Side chain preferences of a minibinder against an Ltp-like HTH domain protein

The surface this binder covered ran from a patch of tyrosine and methionine near the target's N-terminus, across glycine-containing loops, to a second methionine-rich patch bordered by glutamine and glutamate. The target was a putative host cell surface-exposed lipoprotein with an Ltp-like HTH region, from the Terrabacteria group, and the sequence used may be just one domain of it.

Target sequence: MIKAATYSKTMHMSKQGIYDQLTSEYGEKYSTEAAQYAVDNLKADYNANALAKAKDYQTNMAMSPESIREQLTSTAGEKFTPEEAGYAIQHLNQ

Starting binder, 63 residues: DKLTLEEKESLIRFILYDIEALINAFKIQAKHAKGKEEYKQIFKSFLKAYESKVKRIKEILNN

Predicted starting complex, target first:
Amino acid sequence: MIKAATYSKTMHMSKQGIYDQLTSEYGEKYSTEAAQYAVDNLKADYNANALAKAKDYQTNMAMSPESIREQLTSTAGEKFTPEEAGYAIQHLNQ
Amino acid sequence: DKLTLEEKESLIRFILYDIEALINAFKIQAKHAKGKEEYKQIFKSFLKAYESKVKRIKEILNN
Repeated sequence: MIKAATYSKTMHMSKQGIYDQLTSEYGEKYSTEAAQYAVDNLKADYNANALAKAKDYQTNMAMSPESIREQLTSTAGEKFTPEEAGYAIQHLNQ
Repeated sequence: DKLTLEEKESLIRFILYDIEALINAFKIQAKHAKGKEEYKQIFKSFLKAYESKVKRIKEILNN
């Protein structure tokens, strides 16, 4: 559990993305209770994670800021909150 | 250092999640593409990023 949470930090994941991966039938298959405990105890900076992902998409995929915002908040994408995506876009070109 | 089988499995599952997110990023870009040349560049960028993630999986498996 702690190692899975540690790996999610190096992957710059959103809180919802980590939870979904921990509970997924095709992921770690944790119970909802174990997954909730893990994300509640994880010390992660989700604004920083969103920014890291935004920079990656811009650099490696040549995505526009508006496409990055859409991907960051997409439930099929990165699953960040609108606030976290906004932070990322605000800081992207700095 | 040497990874346990459980550690390898966990890392690979998170990379597979990352690949699923990458596929969605490609779909968003393809939806907004304005012609063949832009489409080709989007596809080339996607392939490069995809291949990089596959390489990471292979490195984990060979640990």

The binder made most of its contacts through helix 1, with a little help from helix 2. Each round applied substitutions to the best design so far. All structures and outcomes here were computed, and none was checked by experiment.

1. K31H + F46L came out behind in the prediction. Binder K31 had formed a salt bridge with target E70, which the shorter, mostly neutral histidine did not keep. On helix 2, leucine lost the light touch that F46 had on target M61. The missing charge pair was a plausible cause, though the substitutions were not separated. The starting design was kept.

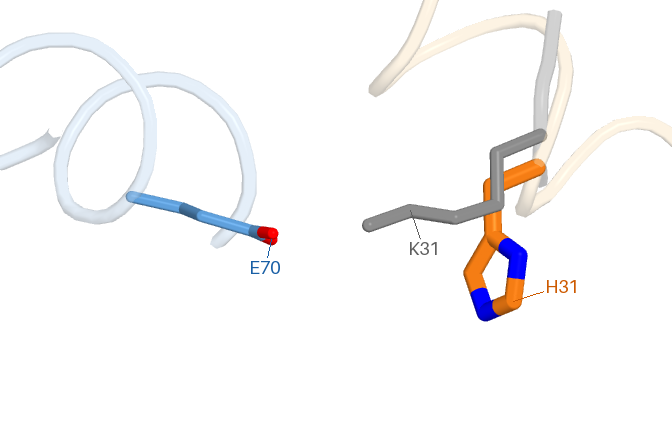
K31H beside target E70, with the old side chain in gray, the new one in orange and target residues in blue. Each close-up shows one of several predicted models, with close polar atoms joined by dashes; only those that persist from model to model count as bonds in the text.

2. S10F + F14M + A49V was more likely to bind, by the model, and became the best design so far. Binder S10 had touched target Y7 and hydrogen bonded to E28, whereas phenylalanine spread across target K3, T6, Y7 and E28. At position 14, the ring's contacts with target Y7, M11, M13 and Q21 gave way to methionine's with T6, T10 and M11. Binder V49 reached target N60, and binder R13 traded its hydrogen bonds to the backbone of target Y26 and G27 for a salt bridge with E28. Broader nonpolar coverage may have helped, but the credit belonged to the set.

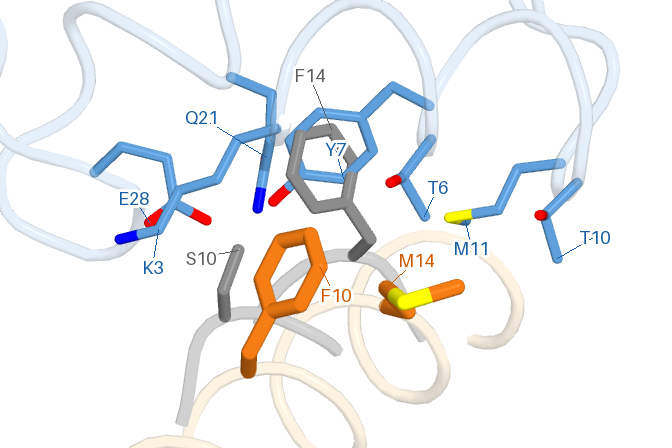
S10F and F14M among target K3, T6, Y7, T10, M11, Q21 and E28.

3. F26I + K31L was predicted to be damaging and was dropped. Binder F26 had only grazed target M61, and neither new side chain held a steady contact. Leucine could not pair with target E70, so the salt bridge vanished as in round 1. That again pointed to a useful positive charge at position 31, although both rounds also removed a phenylalanine near target M61.

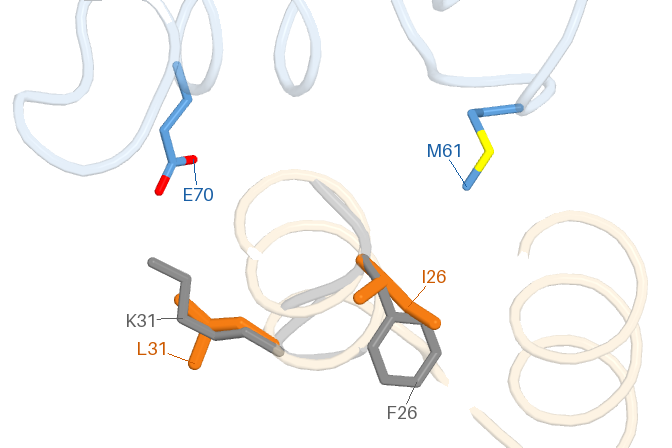
F26I and K31L with target M61 and E70.

4. N24T, on its own, left the binder less likely to bind, by the model. The asparagine had hydrogen bonded to target Q71 and S74 while resting against loop residues A76 and G77. Threonine stayed against the loop but replaced those bonds with one to the backbone of target A76. The amide's longer reach apparently suited this polar site better, and N24 stayed.

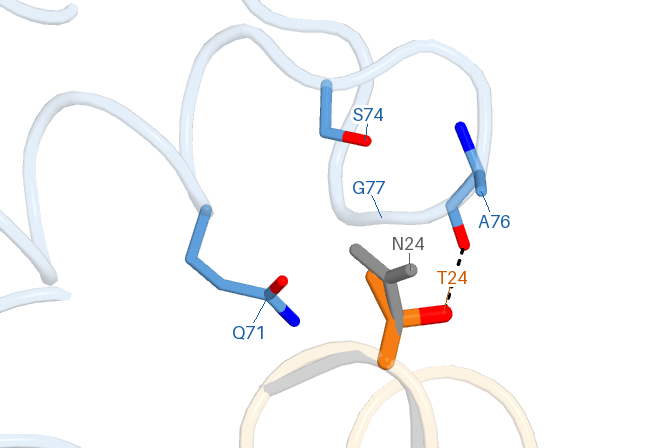
N24T with target Q71, S74, A76 and G77.

5. Y17F + F26L + Q29H fell behind in the prediction. Binder Y17 had lain against target M11, M13 and Q21, and phenylalanine kept only Q21. Position 26 remained marginal. Histidine at 29 preserved the hydrogen bond to the backbone of target M61 but no longer packed against that residue, while binder H32 lost its bond to target E70. Thinner contact with the target's methionines may have been the cost.

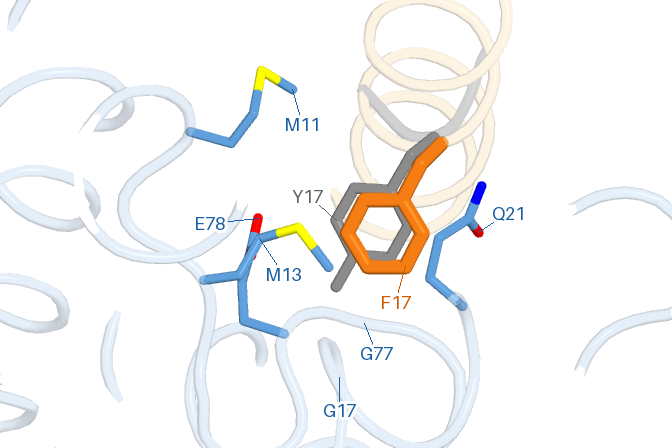
Y17F amid target M11, M13, G17, Q21, G77 and E78.

6. S45I was predicted to be tolerated, with no clear gain, and was not carried forward. The serine on helix 2 had skimmed target N60 and M61, and isoleucine made fuller contact with M61. However, binder Q29 and F46 stopped packing against that same methionine, so the changes may have cancelled out.

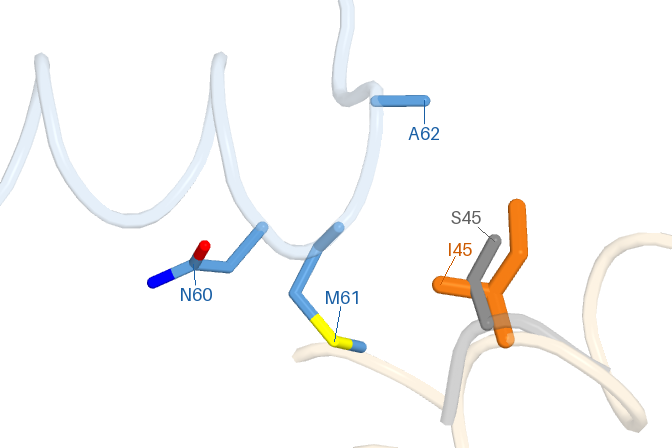
S45I next to target N60, M61 and A62.

7. R13L + N24T + A25L came out far behind. The model could not place this binder with confidence, so only the old contacts offered clues. Binder R13 had paired with target E28, and N24T had already fared worse alone. Binder A25 had nestled among target Y57, M63 and Q71, where leucine may have been too bulky.

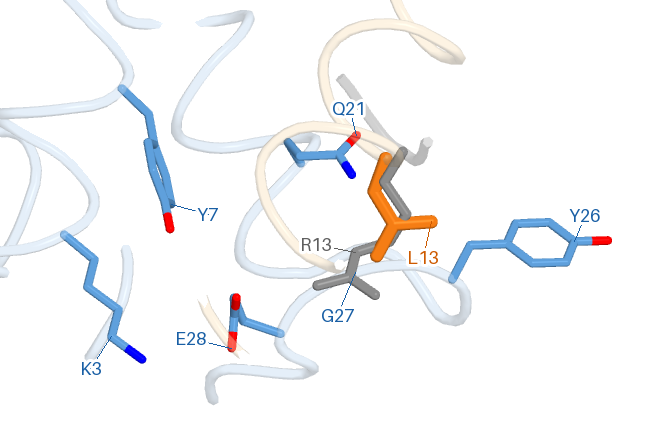
R13L with target K3, Y7, Q21, Y26, G27 and E28.

8. A21M was predicted to be advantageous and was carried forward. Alanine had offered only a backbone hydrogen bond to target Q71. Methionine kept it and extended to target G77 and E78, probably covering loop surface that a methyl group could not reach. The gain came even though binder D18 lost its salt bridge with target K53 and binder Q29 its packing against target M61.

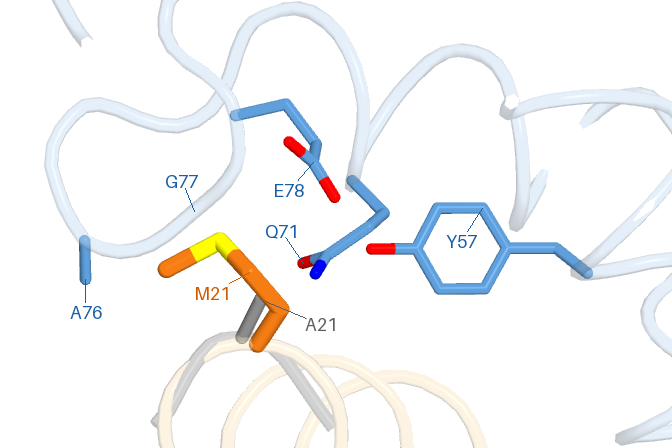
A21M among target Y57, Q71, A76, G77 and E78.

9. D18I + N24Q + A25Y was far less likely to bind, by the model, and gave no reliable arrangement of the complex. Binder D18 had been only loosely in touch with target M11 and K53. Glutamine lengthened the amide that had bonded to target Q71 and S74, and tyrosine put a large ring where alanine had fitted against target Y57 and M63. Crowding at position 25 would fit round 7 too, but neither round isolated it.

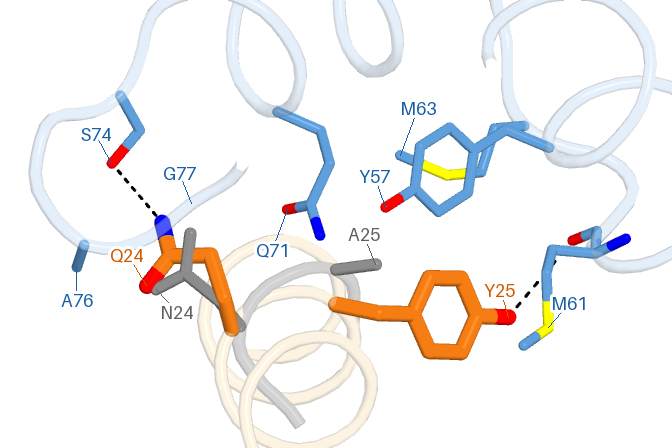
N24Q and A25Y with target Y57, M61, M63, Q71, S74, A76 and G77.

10. M21Q came out about level, so methionine stayed. Glutamine covered target G77 and E78 just as methionine had, and added hydrogen bonds to their backbone and to target Q71. The extra bonds brought no predicted benefit, perhaps because burying an amide costs it its bonds to water. Reach seemed to matter more here than polarity.

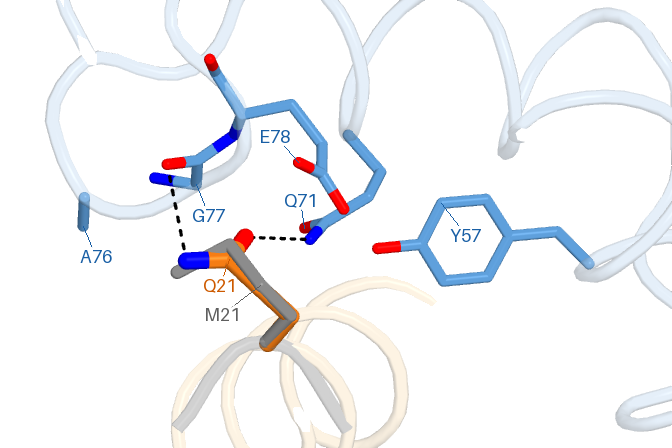
M21Q beside target Y57, Q71, A76, G77 and E78.

11. D1S + S45I came out ahead in the prediction and became the best design so far. Neither residue at binder position 1 had a steady target contact, while isoleucine at 45 replaced a faint touch on target N60 with packing against M61. S45I had been neutral in round 6, but this time, with binder M21 present, it displaced no other contact. That may explain the difference, although removing the negative charge at position 1 could also have contributed.

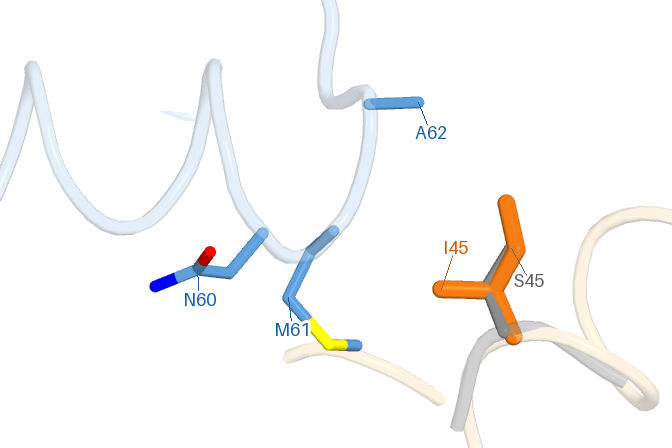
S45I with target N60, M61 and A62.

12. D18F was predicted to be severely damaging. Aspartate had merely brushed target M11 and K53, and phenylalanine settled against M11. Farther along, though, binder A25 lost contact with target Y57 and Q71, and binder I45 with target M61. The ring may have shifted the binder off that patch, and losing a negative charge near target K53 may have added to the harm. Light contact did not make this position free to change.

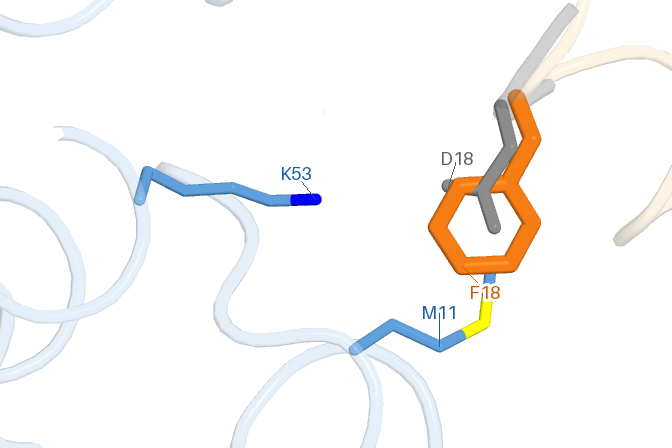
D18F near target M11 and K53.

13. M21Q + V49P finished far behind in the prediction. Glutamine made the same contacts as in round 10, where it had been tolerated, so proline was the likelier cause. Binder V49, by now resting against target M61, lost that contact on substitution, as did binder I45. Proline lacks the backbone NH that a helix needs and may have distorted helix 2.

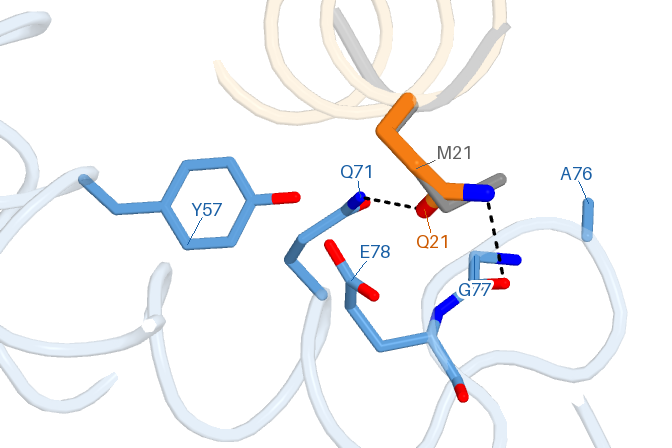
M21Q with target Y57, Q71, A76, G77 and E78.

14. M21K + L22F + A25P made binding much less likely, by the model. Lysine kept target G77 but lost E78 and brought its positive charge close to target K79. Phenylalanine at 22 hardly reached target M61, which leucine had packed against. Proline retained alanine's contacts and added target M61, yet sat within helix 1. Binder Y17 also let go of target M11 and E78. Repulsion, poorer packing and helix strain were all plausible contributors.

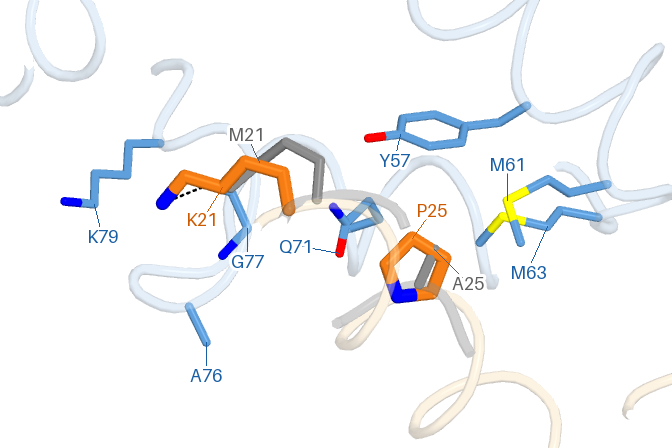
M21K and A25P among target Y57, M61, M63, Q71, A76, G77 and K79.

15. F10E + Y17D was strongly damaging in the prediction. Glutamate at 10 gained a salt bridge with target K3, but gave up the ring's broad coverage and sat near the like charge of target E28. Binder Y17 had contacted target M11 and M13 and bonded to E78, whereas aspartate only grazed target Q21. Binder R13 also lost its pairing with target E28. This partly nonpolar patch appeared to suit aromatic rings much better than acids.

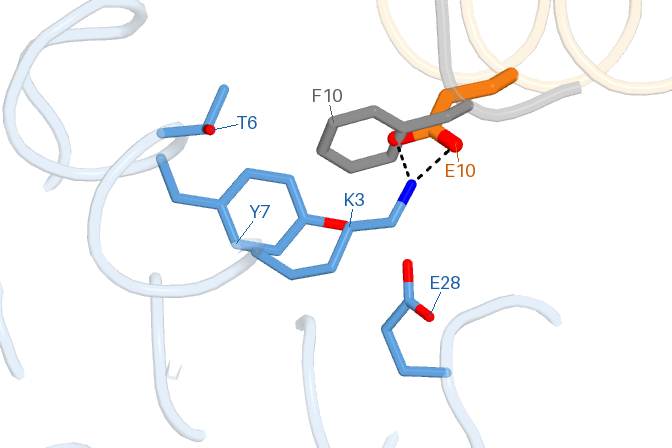
F10E beside target K3, T6, Y7 and E28.

16. I28K + Q29I was far less likely to bind, by the model. Lysine added a hydrogen bond to target Q71 but lost isoleucine's contact with target S67. Isoleucine at 29 still met target M63 but could not supply glutamine's bond to the M61 backbone. Binder K31 and H32 both lost their links to target E70, and binder N24 exchanged target S74 for the A76 backbone, suggesting that the surrounding polar network had been disturbed.

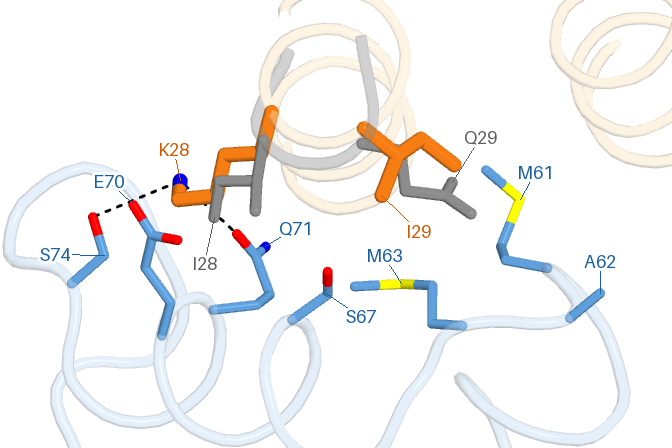
I28K and Q29I with target M61, A62, M63, S67, E70, Q71 and S74.

17. M21V + N24D + A25S came out behind and was not kept. Valine and serine touched the same target residues as their predecessors, so the contacts said little about them. Aspartate held on to target S74 and gained a bond to the G77 backbone, but lost the one to Q71. Threonine had lost that bond in round 4 as well, which suggested that it mattered.

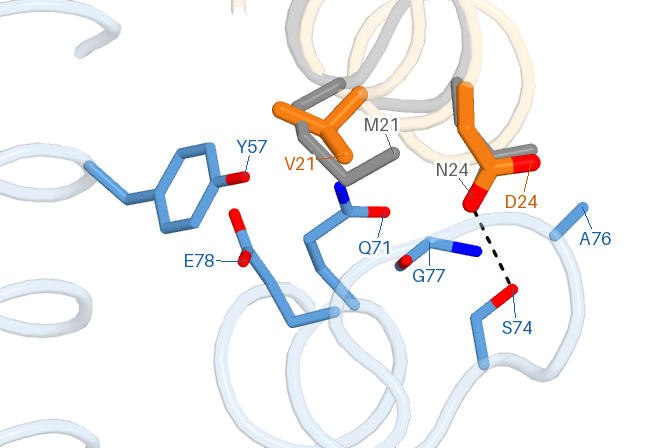
M21V and N24D among target Y57, Q71, S74, A76, G77 and E78.

The best design overall came from round 11 and carried D1S + S10F + F14M + A21M + S45I + A49V. It came out far ahead of the start in the prediction, with a confidently modelled interface.

Final binder: SKLTLEEKEFLIRMILYDIEMLINAFKIQAKHAKGKEEYKQIFKIFLKVYESKVKRIKEILNN

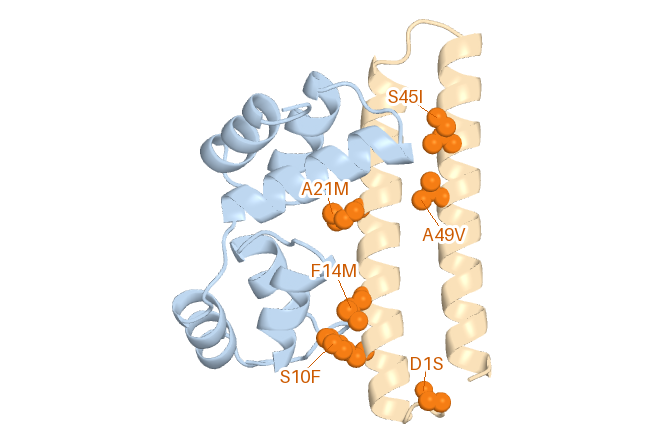
The whole final complex, with the target in pale blue, the binder in pale orange and side chains that differ from the start as orange spheres.

Over the target's N-terminal patch, the predictions favored large, mostly nonpolar side chains: binder F10, M14 and Y17 around target Y7, M11 and M13, with binder R13 pairing with target E28. Against target G77 and E78, they favored a long, uncharged residue at binder position 21, either methionine or glutamine. Asparagine was preferred at position 24, where it bonded to target Q71 and S74.

At the second patch, the evidence came mostly from combined substitutions. The favored designs kept a small alanine at binder position 25 and an isoleucine at 28, and gathered binder L22, I45 and V49 around target M61. They also retained binder Q29 for that methionine's backbone, and binder K31 and H32 for target E70. The predictions argued against phenylalanine at binder position 18 and, with less certainty about individual blame, against bulk at 25, acids at 10 and 17, lysine at 21 or 28, and proline in either helix.